Client: The target is a DUF2116 family Zn-ribbon domain-containing protein from Bacteroidota. Its surface mixes oily and polar groups, and any polar group a binder buries needs a partner to replace the water it loses. How can a 77-residue minibinder manage that?

Target sequence: MTEQTQQNLPDTGYRQCEVCGLSFEGRSDKRFCSDACRNANKRQVQRISSWQEPAFVEKVHRILRHNRQILKEKIKEEAKLIISKTDLIEAGFHFGYCTSLFSKEMNIYRFCYEYGWLEVENGKILLVKNERQIDL

Starting binder: QNDDNSGPARTVYEGLDDEEERERLIRRIRKLEEEDEEMVVNIYEDGDKIYVSVLLPGTLEEVEEKFREFLEEVENQ

Consultant: Each mutation tests that balance against the working design, the best so far. All the structures here, and every gain, loss or tie, are computational estimates rather than measurements. The starting binder has no reliably predicted position on the target.

Client: The first step makes A9L in the binder's first strand and L60F in its second helix. Is that favourable?

Consultant: No, it is predicted to be unfavourable. Both side chains become larger and stay oily, but neither design docks convincingly, so contacts cannot explain the loss.

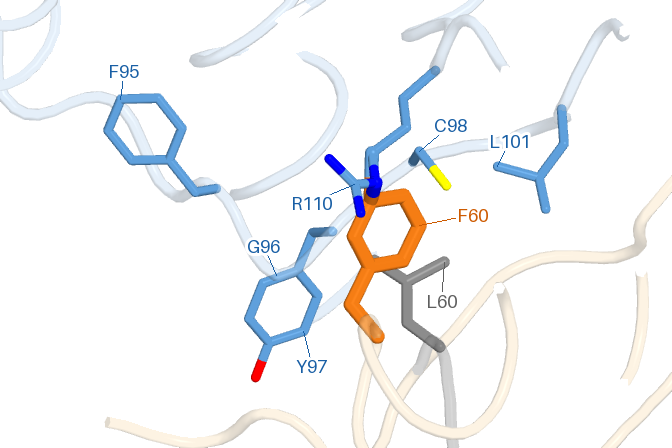
L60F near target F95, G96, C98 and R110, with the old side chain in gray, the new one in orange and target residues in blue. In every panel, a dashed line is a polar contact in that particular model; a bond that most other predictions lack is treated as absent in the text.

Client: Following S6L in a binder loop and G7Q at the start of the first strand, how does it compare?

Consultant: It is expected to bind comparably. Two small residues gain longer side chains, yet the placement stays uncertain. We keep the starting sequence.

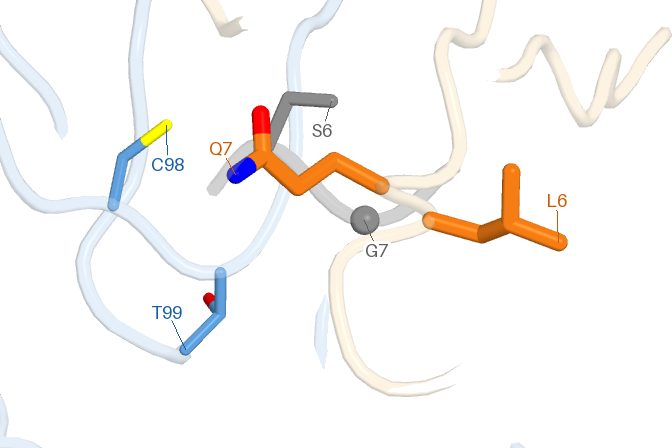
S6L and G7Q near target C98 and T99, with the old binder laid onto the new pose.

Client: Is L60R an improvement?

Consultant: No, a predicted step backward. A positive charge replaces an oily helix residue, and there is still no dependable interface to interpret.

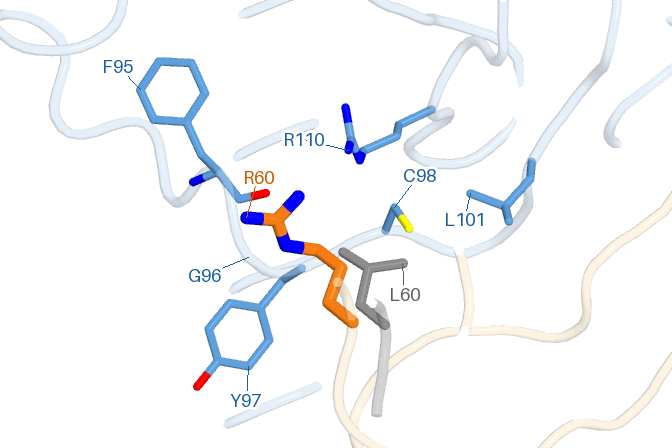
L60R with target F95, G96, Y97, C98, L101 and R110.

Client: Is P8N, in the first strand, harmful or helpful?

Consultant: Harmful, by the prediction. Asparagine frees the backbone from proline's ring, but the binder remains unsettled and the cause is unclear.

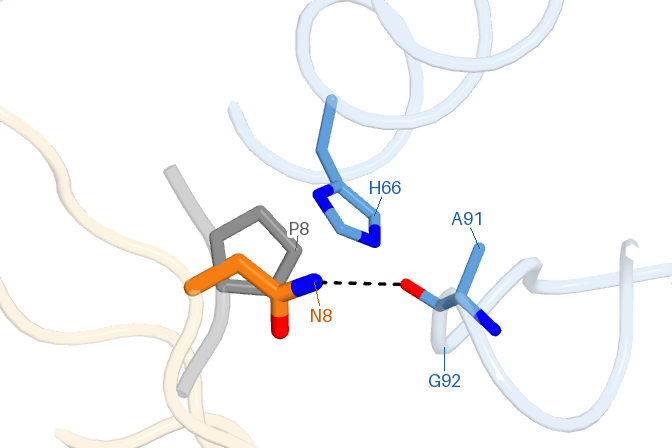
P8N near target H66, A91 and G92, with the old binder laid onto the new pose.

Client: Is F67Y, in the second helix, a favourable change?

Consultant: No, it is computed to be unfavourable. The added hydroxyl would need a partner if buried, though without a trustworthy pose that is only a guess.

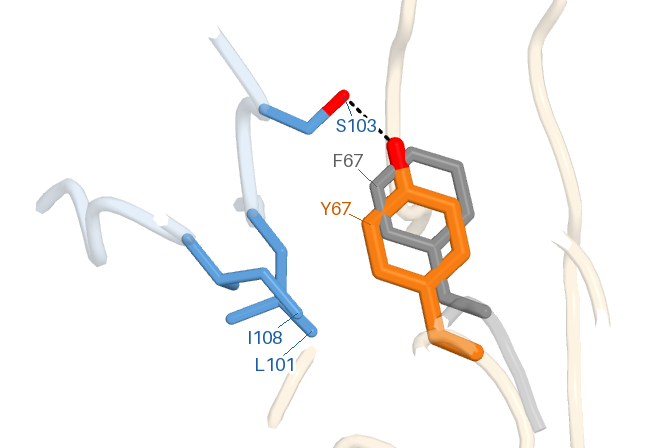
F67Y with target L101, S103 and I108.

Client: How does the binder compare after E64S and E75K in that helix?

Consultant: It is predicted to bind worse. One negative charge is removed and another reversed, with no credible docking before or after. The starting sequence remains the working design.

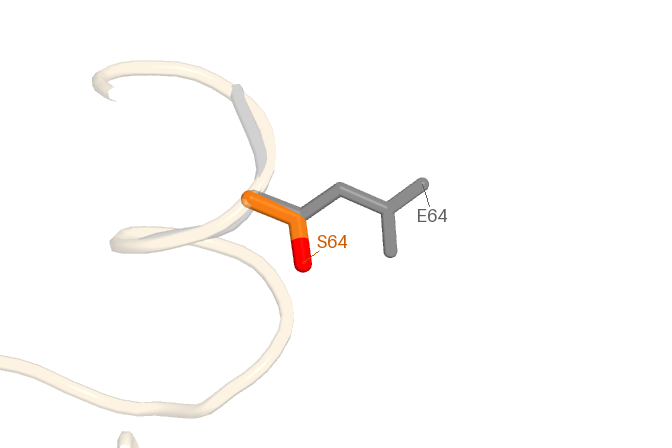
E64S, with the old binder laid onto the new pose and no target residue close enough to draw.

Client: Do D4N in the opening loop and R10F in the first strand improve on it?

Consultant: Yes, a large predicted improvement, and both are carried forward. The binder now has a definite pose. Its F10 rests against target S100, and the backbone there hydrogen-bonds to the backbone of target L101 and S103, as neighbouring strands do in a sheet. Binder N4 makes no lasting contact. That points toward position 10, although the mutations are not separated.

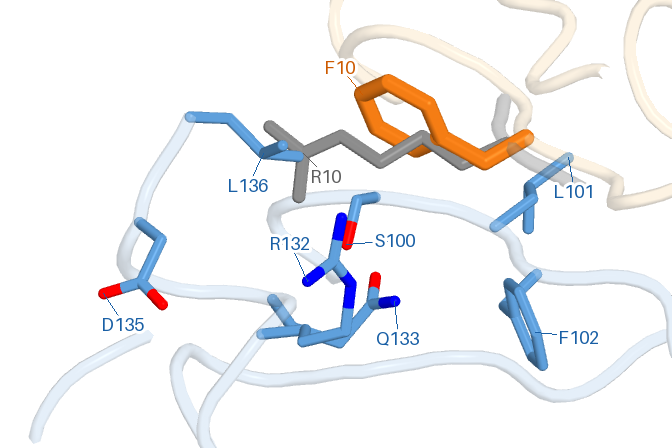
R10F with target S100, L101, F102, R132 and Q133.

Client: Is T11L, next along the strand, harmful or helpful?

Consultant: Very harmful, in the model. Binder T11 hydrogen-bonds to the backbone of target S103, and with leucine the pose is no longer reliable. Leucine is bulkier and has no hydroxyl, so this spot probably needs a small polar side chain.

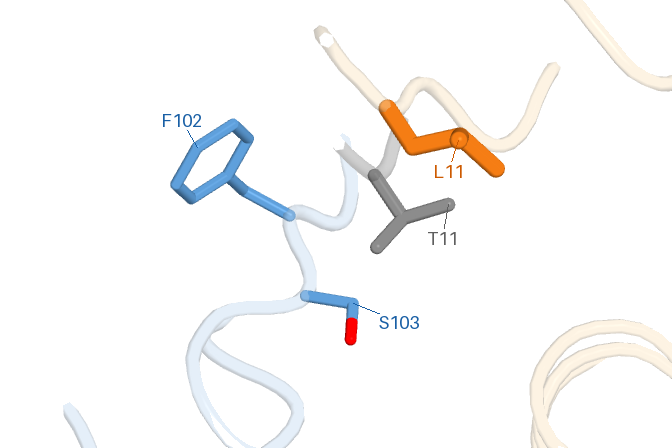
T11L beside target F102 and S103.

Client: Is F10W together with E75K favourable?

Consultant: No, the prediction is unfavourable. Tryptophan keeps the backbone pairing, trades target S100 for F102 and Q133, and hydrogen-bonds to Q133. However, binder S6 loses its backbone bond to target S100, and binder K49 comes near the similarly charged target R132. Those costs may outweigh the new contacts. Position 75 only grazes target M106 with either residue, but could share the blame.

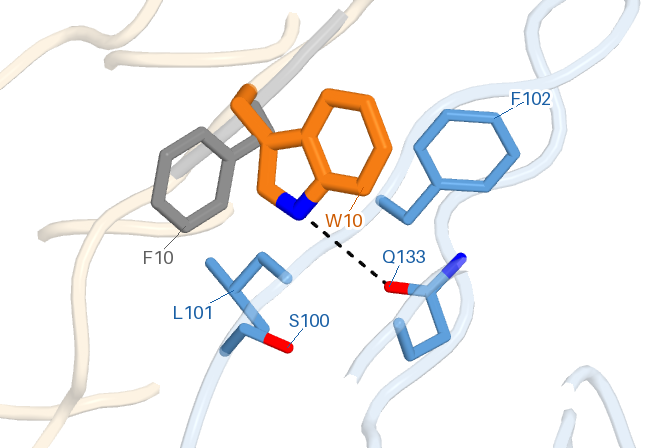
F10W with target S100, L101, F102 and Q133, with the old binder laid onto the new pose.

Client: Following A9E in the strand and E72M in the second helix, how does it compare?

Consultant: It is expected to bind far worse, and the docking becomes uncertain. Binder A9 lies against target L101, whereas E72 merely brushes target M106. Pressing a charged glutamate against leucine is the likelier problem, though the pair leaves that unproven.

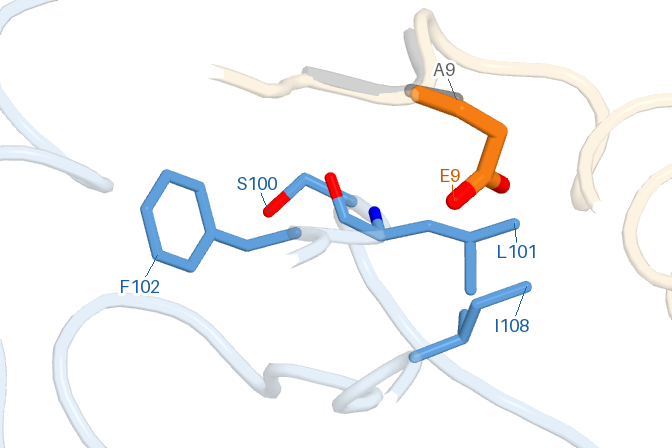
A9E near target S100, L101, F102 and I108, with the variant laid onto the earlier pose.

Client: Is G7L an improvement on the working design?

Consultant: Yes, a large predicted improvement, and it joins the working design. Glycine scarcely reaches target T99, while leucine lies across C98, T99, S100 and L101. Binder P8 also gains contact with target S100, although binder S6 loses its backbone bond there. Leucine seems to cover surface that glycine leaves bare, shielding it from water.

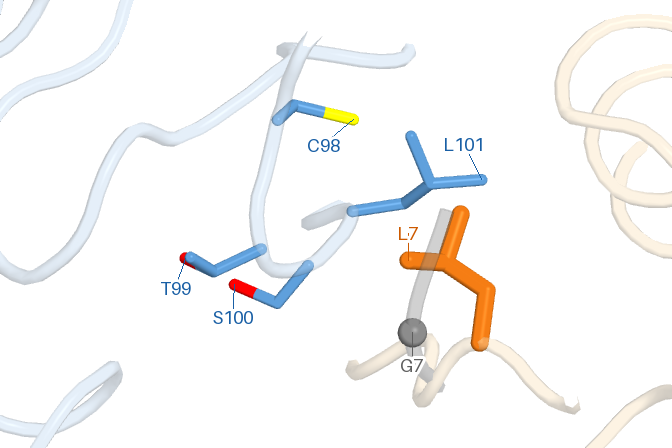
G7L with target C98, T99, S100 and L101.

Client: Are E61R and L71Q, both in the second helix, harmful or helpful?

Consultant: Predicted to be very harmful, with no dependable pose left. Binder E61 only skims target R110, but L71 nestles against target S103, M106 and I108. A polar glutamine probably suits that largely oily patch poorly. Placing an arginine near target R110 may also cost something.

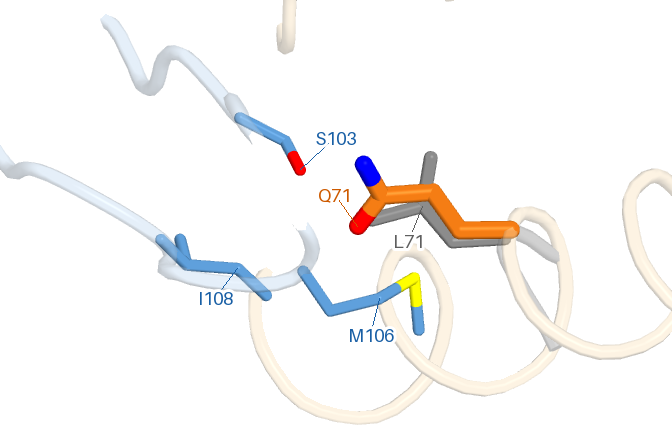
L71Q near target S103, M106 and I108, with the variant laid onto the earlier pose.

Client: Is L7N with A9I favourable?

Consultant: No, strongly unfavourable in the prediction, and the binder loses its defined position. Asparagine removes the oily cover over target C98 through L101, while isoleucine may crowd the place where alanine meets L101. Either could be responsible.

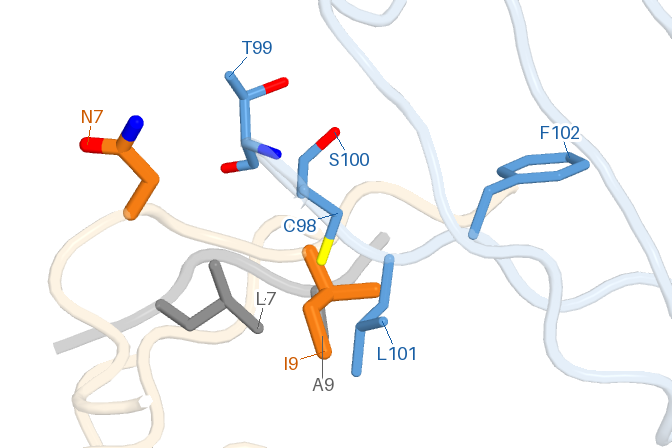
L7N and A9I near target C98 through F102, with the variant laid onto the earlier pose.

Client: How does the binder compare following L7I and P8V?

Consultant: It is predicted to bind far worse. Of the stretch that leucine covers, isoleucine reaches only target L101. Valine keeps the backbone bond from position 8 to L101 but loses proline's contact with target S100. Isoleucine branches closer to the backbone than leucine, so shape may matter as much as oiliness, though valine may contribute too.

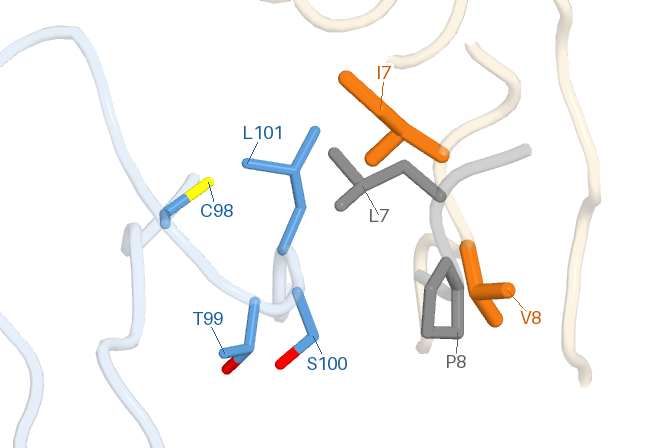
L7I and P8V with target C98, T99, S100 and L101.

Client: Is F10I an improvement?

Consultant: No, a computed step backward. The backbone bonds to target L101 and S103 survive, and the side chain exchanges target S100 for F102, which binder V12 now touches too. The contacts do not clearly explain the loss, but touching F102 is apparently not enough.

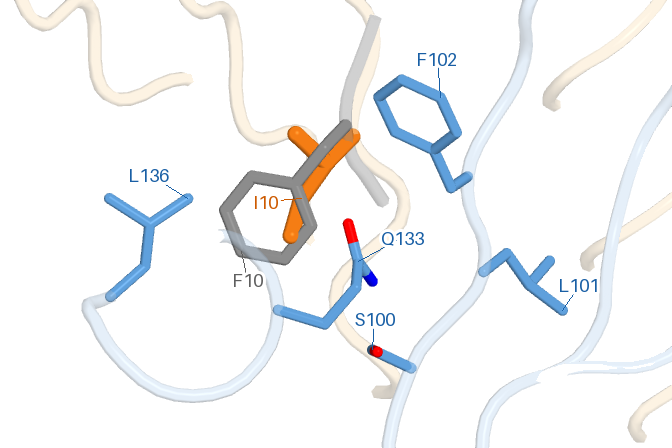
F10I with target S100, L101, F102, Q133 and L136.

Client: Are P8D and F10N harmful or helpful?

Consultant: Helpful, according to the prediction, and both are carried forward. Each position gives up its contact with target S100 and keeps its backbone pairing. Binder N10 adds hydrogen bonds to target Q133 and the backbone of L101, and binder T11 now sits against target S103. Asparagine's small amide plausibly satisfies polar groups beside the paired strands. Aspartate shows no side-chain contact, but the credit cannot be divided.

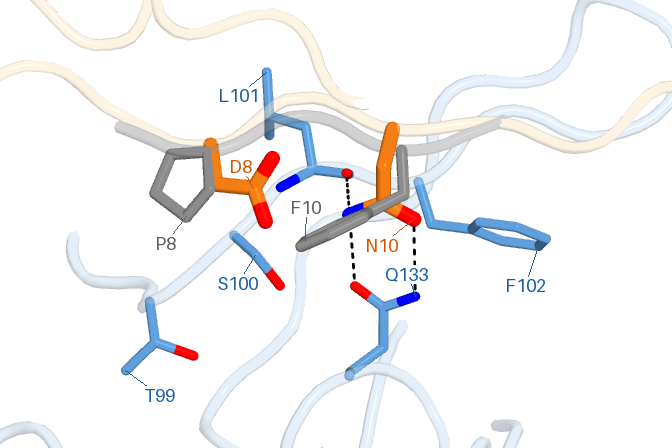
F10N and P8D with target T99, S100, L101, F102 and Q133.

Client: Is E61R together with F67M favourable?

Consultant: No, it is predicted to be unfavourable. Position 61 has no persistent contact with either residue. Binder F67 rests on target S103 and I108, and methionine holds neither. Binder L71 also slips away from target S103 and M106, although binder L60 gains target L101. The rigid ring may help seat the helix, but this pair does not isolate it.

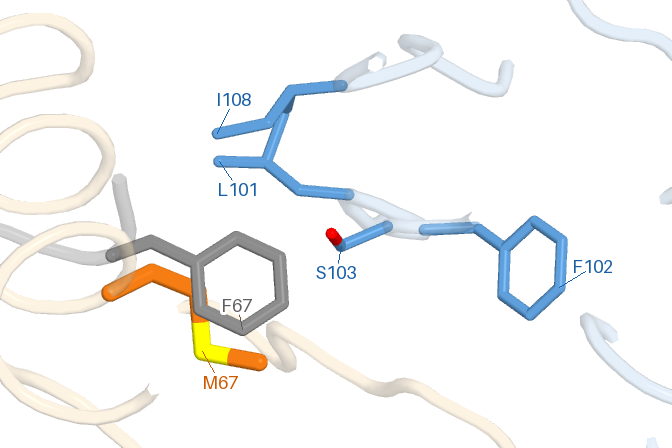
F67M with target L101, F102, S103 and I108.

Client: Which design comes out best overall?

Consultant: The one carrying D4N, G7L, P8D and R10N. It has a confidently modelled interface and is predicted to bind far better than the start.

Final binder: QNDNNSLDANTVYEGLDDEEERERLIRRIRKLEEEDEEMVVNIYEDGDKIYVSVLLPGTLEEVEEKFREFLEEVENQ

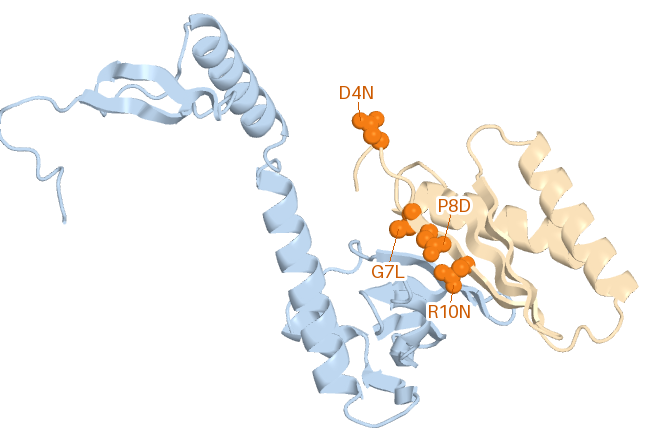
The whole final complex, with the target in pale blue, the binder in pale orange and side chains that differ from the start as orange spheres.

Client: What does this target want from a binder?

Consultant: The predictions favour a strand that pairs with the target backbone at L101 and S103, through binder positions 8 and 10. Along it, they favour leucine at 7 to cover target C98 through L101, a small alanine at 9 against L101, and threonine at 11 to bond with the backbone of S103. At 10, asparagine reaching target Q133 does best, in company with aspartate at 8.

Beside the strand, the modelled helix supplies oily side chains. Binder L60 meets target G96, C98 and R110, F67 meets S103 and I108, and L71 meets S103, M106 and I108. Binder E64 forms a salt bridge with target R110 and, like binder R68, leans on I108. From the third strand, binder Y51 touches target R132.

The predictions argue against leucine at 11 and isoleucine at 10. With less certainty, because the mutations come in pairs, they also disfavour asparagine or isoleucine at 7, bulk or charge at 9, tryptophan at 10, a polar residue at 71 and losing the ring at 67.